Interviewer: Which surface of the target does this nanobody cover?

Designer: A largely helical face of a bacterial HigA-family addiction module antidote protein, where a hydrophobic patch lies beside several acidic side chains. All structures and binding changes here are computed predictions, not laboratory measurements.

Interviewer: The target sequence is: MTQKNKLPPVHPGEILKHDILPEAGLSVTAAAKALGISRQMLHDILAGRKPLSAVMCLKLSRLFGSTPEFWMRLQAAHDLKMAEQDKKIMALVAKITPVNVGKDVHA

The starting nanobody is: EVQLVESGGGLVQPGRSLTLSCAASGFTVSRRLMGWYRQAPGKQRELVAAIVNDVLFYIDSVRGRFTISRDNAKNSIYLQMNSLRPEDTALYYCARAVLLPGSTGSRSYWGQGTQVTVSS

Computed backbone of the complex, before any changes:
């Protein structure tokens, strides 16, 4: 990808909003009730404003299937890719010197 | 306008490998939860593997034997199936926006699927 502006990675909320809730036939109100959370909390998640917590991953896996680990990994992958696309963060990371304990430290 | 075309199935002996392909049109696979499902005779359709971003999911019975992957340039997903067993015999489908195992609210667009038959 050589484009100047890359698209952000897919947030788990986008998957819920565009794929899961429509397939399940659930309104935001109905899904929030089923998950035991407020409508506003769910709206924030769907908009990508709030991350999935471990508790939310357990709830999502119970309601829609899959595993809590799938949802957790999806959130982590999003966050890591977001950080990799931030030039200020990557400049800070580039200043860190790898540990130099010799060629056999990783065997 | 949405199309999903599965291919790569066949009749193989146990222990052999197959690669299934799914070419998508009408939407971008990299922005969606994509998955492979299978339906064996007399069984309900079940999710086998799924991918979004770089996150992969597999059911336990195929973990370590099957690999899902995506080629964004070809707008395609694949399923590499190694060490095939007779119980993997099924009609295999790809789909977008799938609910995980046990879902009966599947998207209205299912392709014709590709048959995998593993017989001794």
């Amino acid at each position: 990808m050589t484009q100047k502006n890359k698209l952000p990675p897919v947030h788990p909320g986008e998957i819920l909003k565009h794929d899961i809730l429509p397939e399940a036939g659930l309104s935001v109100t109905a899904a929030a009730k089923a998950l035991g959370i407020s409508r506003q909390m769910l709206h924030d998640i769907l908009a990508g404003r709030k991350p999935l917590s471990a508790v939310m991953c357990l709830k999502l896996s119970r309601l829609f299937g899959s595993t809590p680990e799938f949802w957790m990994r999806l959130q982590a992958a999003h966050d890591l890719k977001m950080a990799e696309q931030d030039k200020k963060i990557m400049a800070l990371v580039a200043k860190i010197t790898p540990v130099n304990v010799g060629k056999d430290v990783h065997a | 306008e949405v199309q999903l075309v599965e291919s790569g199935g066949g009749l193989v002996q146990p222990g052999r490998s197959l690669t299934l392909s799914c070419a998508a049109s009408g939407f971008t696979v990299s922005r969606r939860l994509m998955g492979w499902y299978r339906q064996a005779p007399g069984k309900q359709r079940e999710l086998v593997a799924a991918i979004v971003n770089d996150v992969l999911f597999y059911i336990d019975s195929v973990r370590g034997r099957f690999t899902i992957s995506r080629d964004n340039a070809k707008n395609s997903i694949y399923l590499q199936m190694n060490s095939l067993r007779p119980e993997d015999t099924a009609l295999y489908y790809c789909a977008r926006a799938v609910l995980l195992p046990g879902s009966t609210g599947s998207r209205s667009y299912w392709g014709q699927g590709t048959q995998v038959t593993v017989s001794s």

Numbering is sequential along each chain, without an antibody scheme, and every mutation is in the binder. Is arginine 32 to histidine with leucine 56 to lysine a downgrade?

Designer: No, a predicted upgrade, and it becomes the parent sequence for further mutations. Position 32 loses its salt bridge to target Asp19, position 56 keeps its backbone hydrogen bond to target Arg73, and binder Gly105 gains one to target Glu23. These contacts leave the gain largely unexplained.

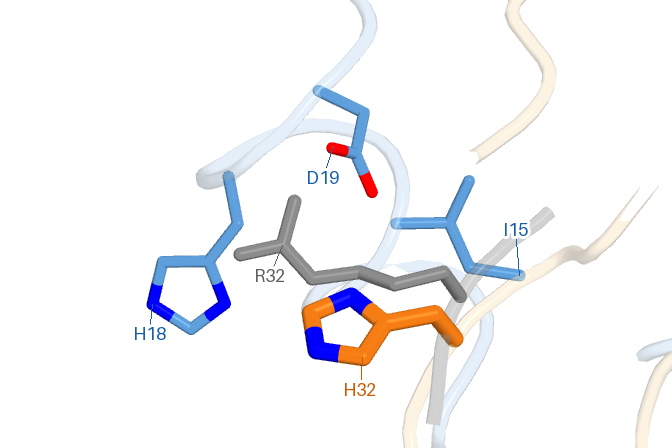
Arginine 32 to histidine, with the old side chain gray, the new one orange, and target Ile15, His18 and Asp19 blue. The close-ups each come from a single predicted structure, whose polar contacts are dashed; the description keeps to bonds found in a majority of the models.

Interviewer: How would you classify glycine 105 to arginine with serine 106 to asparagine?

Designer: Neutral for predicted affinity, so the parent stays. Arg105 lies against target Glu23 and bonds to its backbone, but Asn106 loses serine's hydrogen bonds to that residue. The changes may cancel.

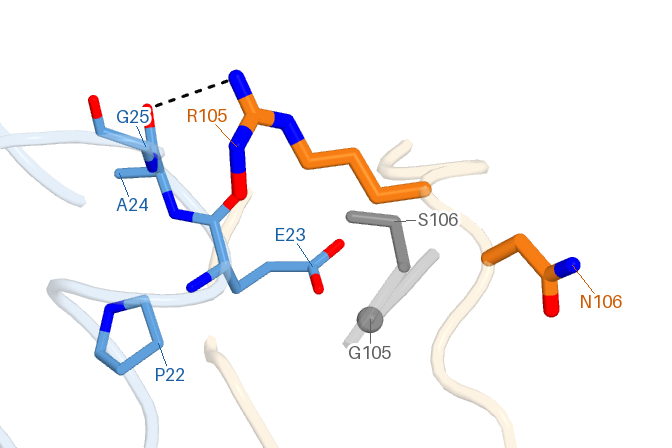
Glycine 105 to arginine and serine 106 to asparagine near target Glu23, with the old binder overlaid on the new pose.

Interviewer: What is your verdict on returning histidine 32 to arginine?

Designer: Neutral; modelled binding is flat, and His32 stays. The salt bridge to target Asp19 returns while contacts elsewhere disappear. Since either residue serves here, Lys56 probably accounts for the earlier gain.

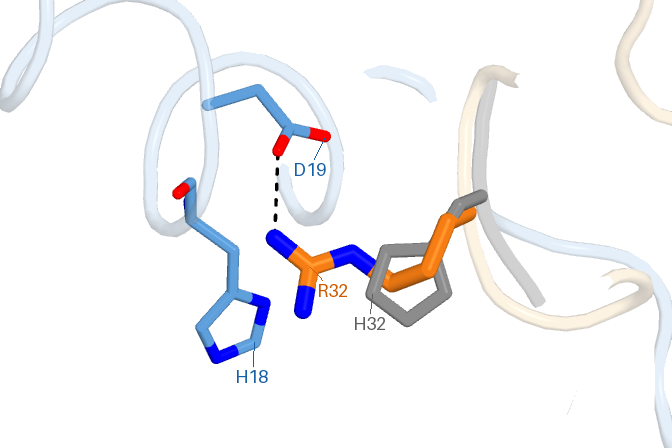
Histidine 32 to arginine beside target His18 and Asp19.

Interviewer: Where does leucine 33 to asparagine with serine 106 to threonine land?

Designer: Far below the parent in the predictions. Asn33 still meets target Ile15, but a polar amide probably suits that hydrophobic neighbour poorly. Thr106 also loses the hydrogen bonds to target Glu23, so either mutation could be responsible.

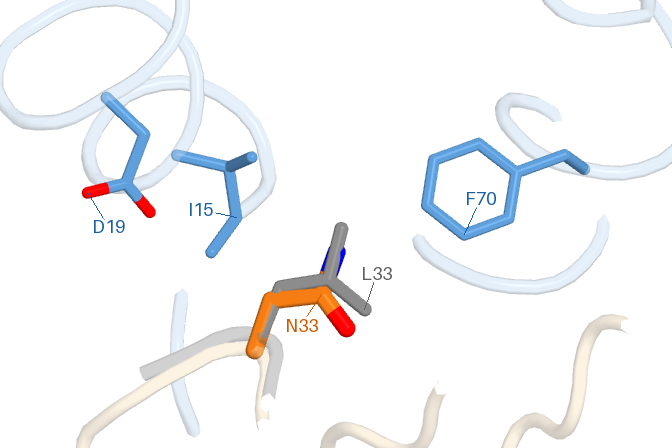
Leucine 33 to asparagine among target Ile15, Asp19 and Phe70.

Interviewer: How would leucine 100 to glycine with arginine 107 to leucine change the interaction?

Designer: It is expected to weaken it. Glycine gives up leucine's packing against target Glu23, Ala24 and Phe64. Leu107 loses contact with target Pro22 and a backbone hydrogen bond to Glu23. Both losses may contribute.

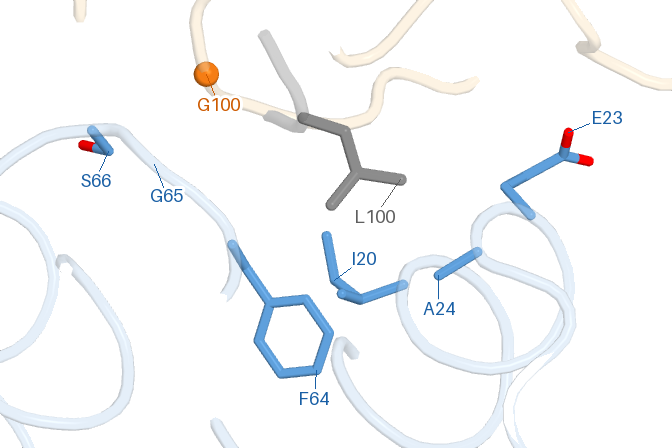
Leucine 100 to glycine near target Glu23, Ala24 and Phe64.

Interviewer: Is asparagine 53 to serine with valine 98 to glycine a step down?

Designer: No, a computed step up, and both carry forward. Ser53 leaves target Val10 and hydrogen-bonds to target Lys81. Gly98 gives up packing against target Asp19 and Glu23, while binder His32 and the Leu33 backbone gain hydrogen bonds to Asp19. Removing valine may let them settle closer, though neither mutation is tested alone.

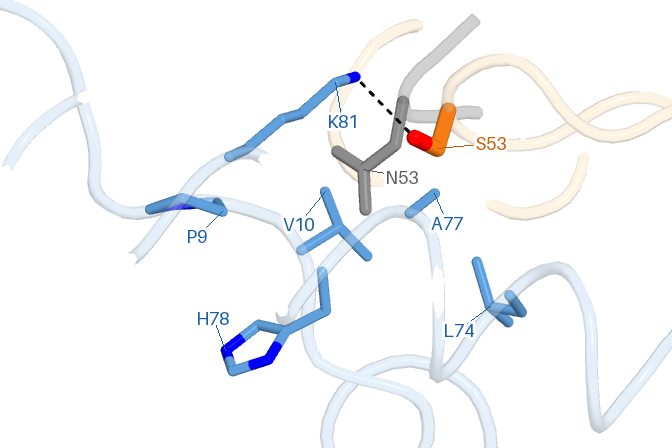
Asparagine 53 to serine near target Val10 and Lys81.

Interviewer: How do you classify alanine 97 to aspartate with glycine 105 to serine?

Designer: Strongly affinity-reducing, by prediction. Alanine only grazes target Asp19, whereas Asp97 presses a like charge against it. Ser105 makes no lasting contact. Repulsion is a plausible cause, though the pairing prevents certainty.

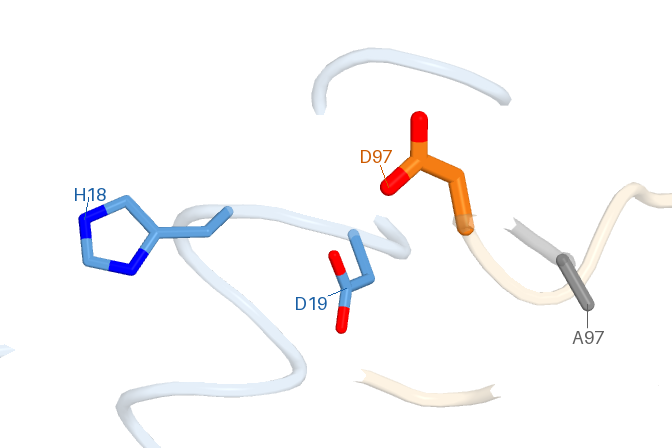
Alanine 97 to aspartate beside target His18 and Asp19.

Interviewer: What verdict does arginine 31 to histidine get?

Designer: Unfavourable; predicted binding goes down. Histidine keeps the hydrogen bond to the target's Pro8 backbone and the contact with Val10, but the salt bridge to target Glu14 becomes a hydrogen bond. That suggests the positive charge matters.

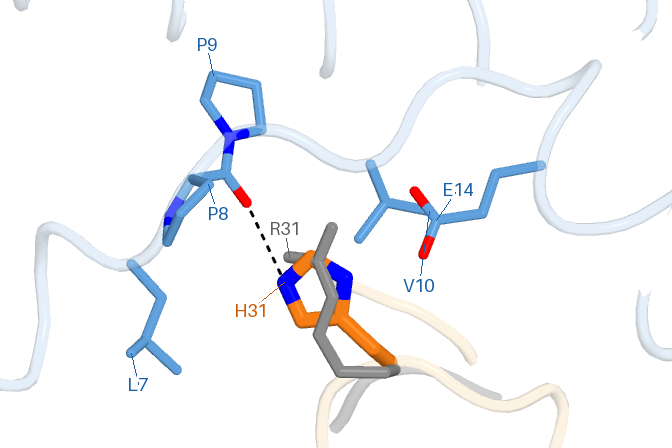
Arginine 31 to histidine near target Pro8, Val10 and Glu14.

Interviewer: Where does phenylalanine 57 to isoleucine with arginine 107 to lysine fall?

Designer: On par in the predictions, so the parent stays. Ile57 loses target Ser66 but still rests against Phe70, and Lys107 drops a hydrogen bond to the target's Pro22 backbone. Neither the ring nor that bond appears essential.

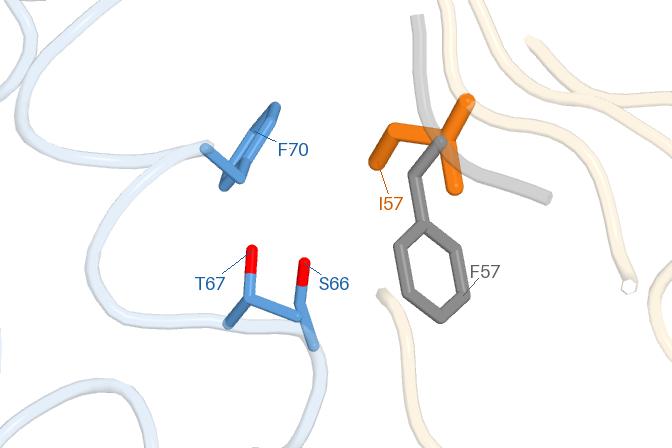
Phenylalanine 57 to isoleucine beside target Ser66, Thr67 and Phe70.

Interviewer: What would arginine 31 to tryptophan do to the interaction?

Designer: It is predicted to weaken it greatly. Tryptophan lies against target Leu7 and Pro8 but bonds to neither Glu14 nor the Pro8 backbone. Histidine keeps polar links to both and suffers less, so bulk seems a poor substitute for them.

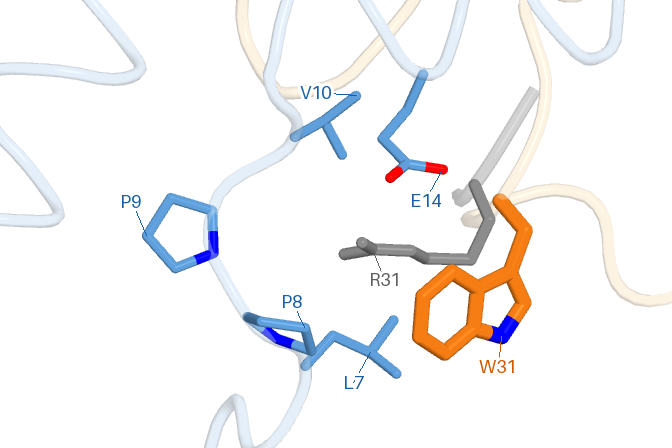
Arginine 31 to tryptophan near target Leu7, Pro8 and Glu14.

Interviewer: Should arginine 31 to asparagine with valine 52 to tyrosine count as a downgrade?

Designer: Yes, a large predicted one. The short Asn31 holds none of arginine's contacts. Tyr52 keeps target Ile15 and Leu74 but trades Phe70 for Val10. Losing arginine probably hurts, and tyrosine's share is unclear.

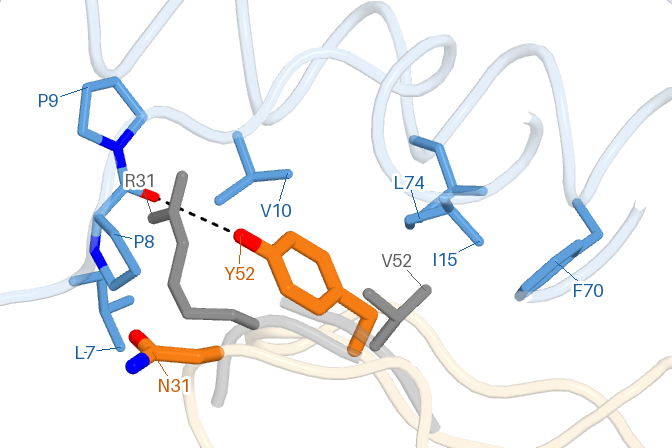
Arginine 31 to asparagine and valine 52 to tyrosine near target Val10, Ile15 and Leu74.

Interviewer: Which class fits arginine 31 to leucine with serine 53 to phenylalanine?

Designer: Sharply affinity-reducing, as modelled. In the parent, these positions bond to target Glu14 and Lys81, which neither hydrophobic side chain could do. The variant cannot be placed reliably, so its contacts are unknown.

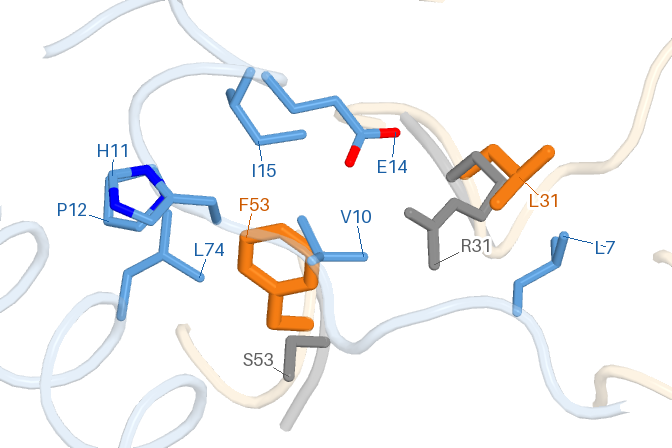
Arginine 31 to leucine and serine 53 to phenylalanine, overlaid on the parent's pose near target Val10, Glu14 and Leu74.

Interviewer: Your verdict on glycine 102 to tyrosine?

Designer: Favourable; computed binding goes up, and Tyr102 joins the parent sequence. Neither residue touches the target consistently, but binder Gly98 gains a backbone hydrogen bond to target Glu23. Replacing a flexible glycine may help indirectly by shaping the CDR3 loop.

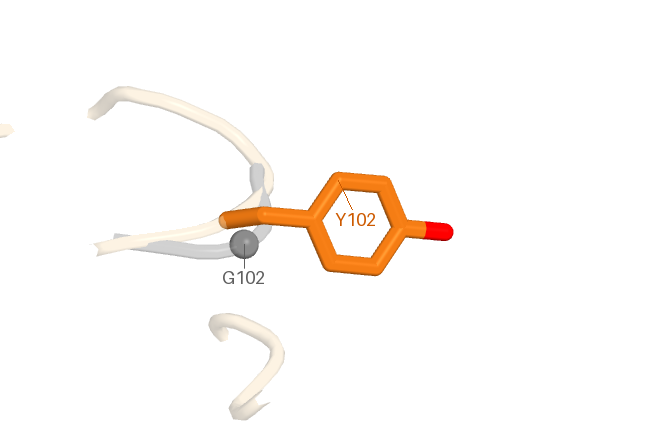
Glycine 102 to tyrosine, with no target residue close enough to draw.

Interviewer: Where does leucine 33 to isoleucine stand against that parent?

Designer: Level in predicted binding, so Leu33 stays. Isoleucine keeps the contacts with target Ile15 and Asp19 and adds Ile20, while binder Ser103 loses its hydrogen bond to target Glu23. Either hydrophobic shape seems acceptable.

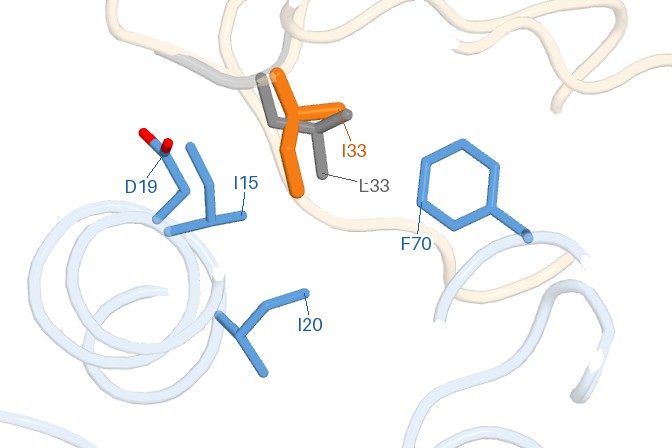
Leucine 33 to isoleucine among target Ile15, Asp19 and Ile20.

Interviewer: How would serine 53 to glycine with leucine 100 to phenylalanine affect binding?

Designer: It is expected to weaken it. Gly53 loses serine's light touch on target Leu74, Ala77 and Lys81. Phe100 keeps target Phe64 and adds Glu23 and Ala24, while backbone bonding to Glu23 shifts from binder Gly98 to Gly105 and Ser108. The contacts don't clearly explain the drop.

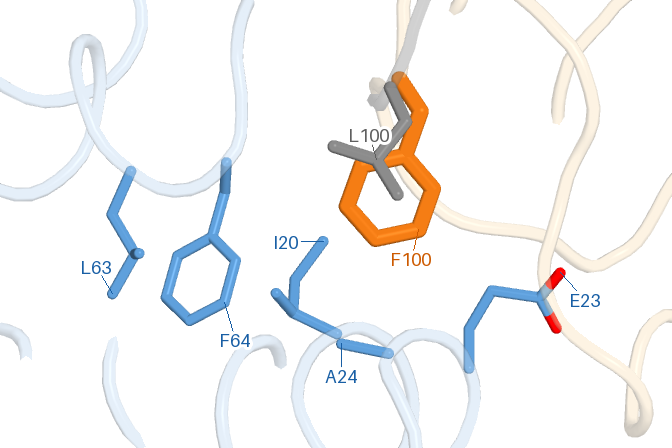
Leucine 100 to phenylalanine near target Glu23, Ala24 and Phe64.

Interviewer: Is leucine 33 to glutamate with phenylalanine 57 to tyrosine a downgrade?

Designer: Yes, a severe one in the predictions. Glu33 keeps its backbone bond to target Asp19 but loses the packing there and against Ile15. Tyr57 retains target Ser66 and Phe70, losing Thr67. An acid in a hydrophobic spot beside Asp19 is the likelier cause, though it is not isolated.

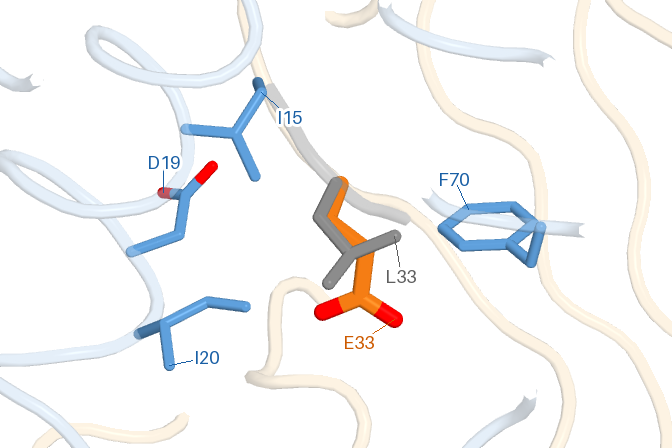
Leucine 33 to glutamate among target Ile15, Asp19 and Ile20.

Interviewer: How would you classify phenylalanine 57 to aspartate with arginine 96 to lysine?

Designer: As reducing predicted affinity. Asp57 hydrogen-bonds to target Ser66 but sets a charge against the target's Phe70 ring. The shorter Lys96 loses arginine's salt bridge to target Asp19. Either could be costly.

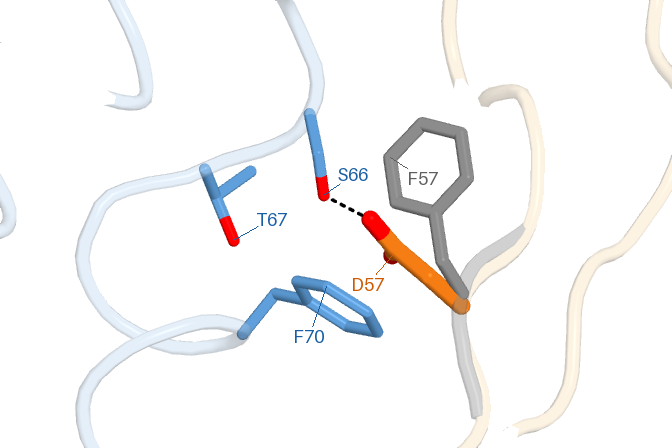
Phenylalanine 57 to aspartate beside target Ser66, Thr67 and Phe70.

Interviewer: Which design comes out best overall?

Designer: The one carrying His32, Ser53, Lys56, Gly98 and Tyr102. Its predicted binding is far better than the starting nanobody's, and its interface is modelled with confidence. Its sequence is: EVQLVESGGGLVQPGRSLTLSCAASGFTVSRHLMGWYRQAPGKQRELVAAIVSDVKFYIDSVRGRFTISRDNAKNSIYLQMNSLRPEDTALYYCARAGLLPYSTGSRSYWGQGTQVTVSS

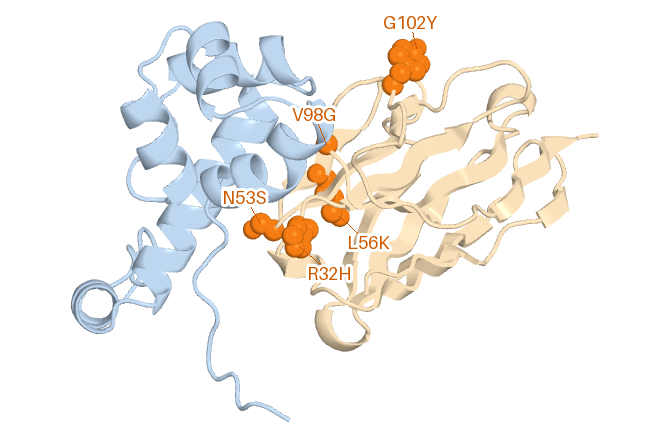
The final complex, with the target pale blue, the binder pale orange and side chains that differ from the start as orange spheres.

Interviewer: What does this target want from a binder?

Designer: The predictions favour hydrophobic packing bordered by partners for the target's acids. Binder Leu33, Val52, Val55, Phe57, Leu99 and Leu100 cover the patch around target Ile15, Ile20, Phe64, Phe70 and Leu74, and isoleucine appears tolerated at 33 and 57.

Among polar contacts, the clearest preference is binder Arg31 facing target Glu14. Binder His32 and Arg96 engage target Asp19, binder Gly98 and Ser103 bond to target Glu23, and binder Asp54 pairs with target Lys81. The predictions also favour serine at 53 together with glycine at 98, tyrosine at 102, and probably lysine at 56.

They disfavour replacing Arg31. With less certainty, because those mutations come in pairs, they also argue against acids at 33, 57 or 97, a polar amide at 33, and glycine or phenylalanine in place of Leu100.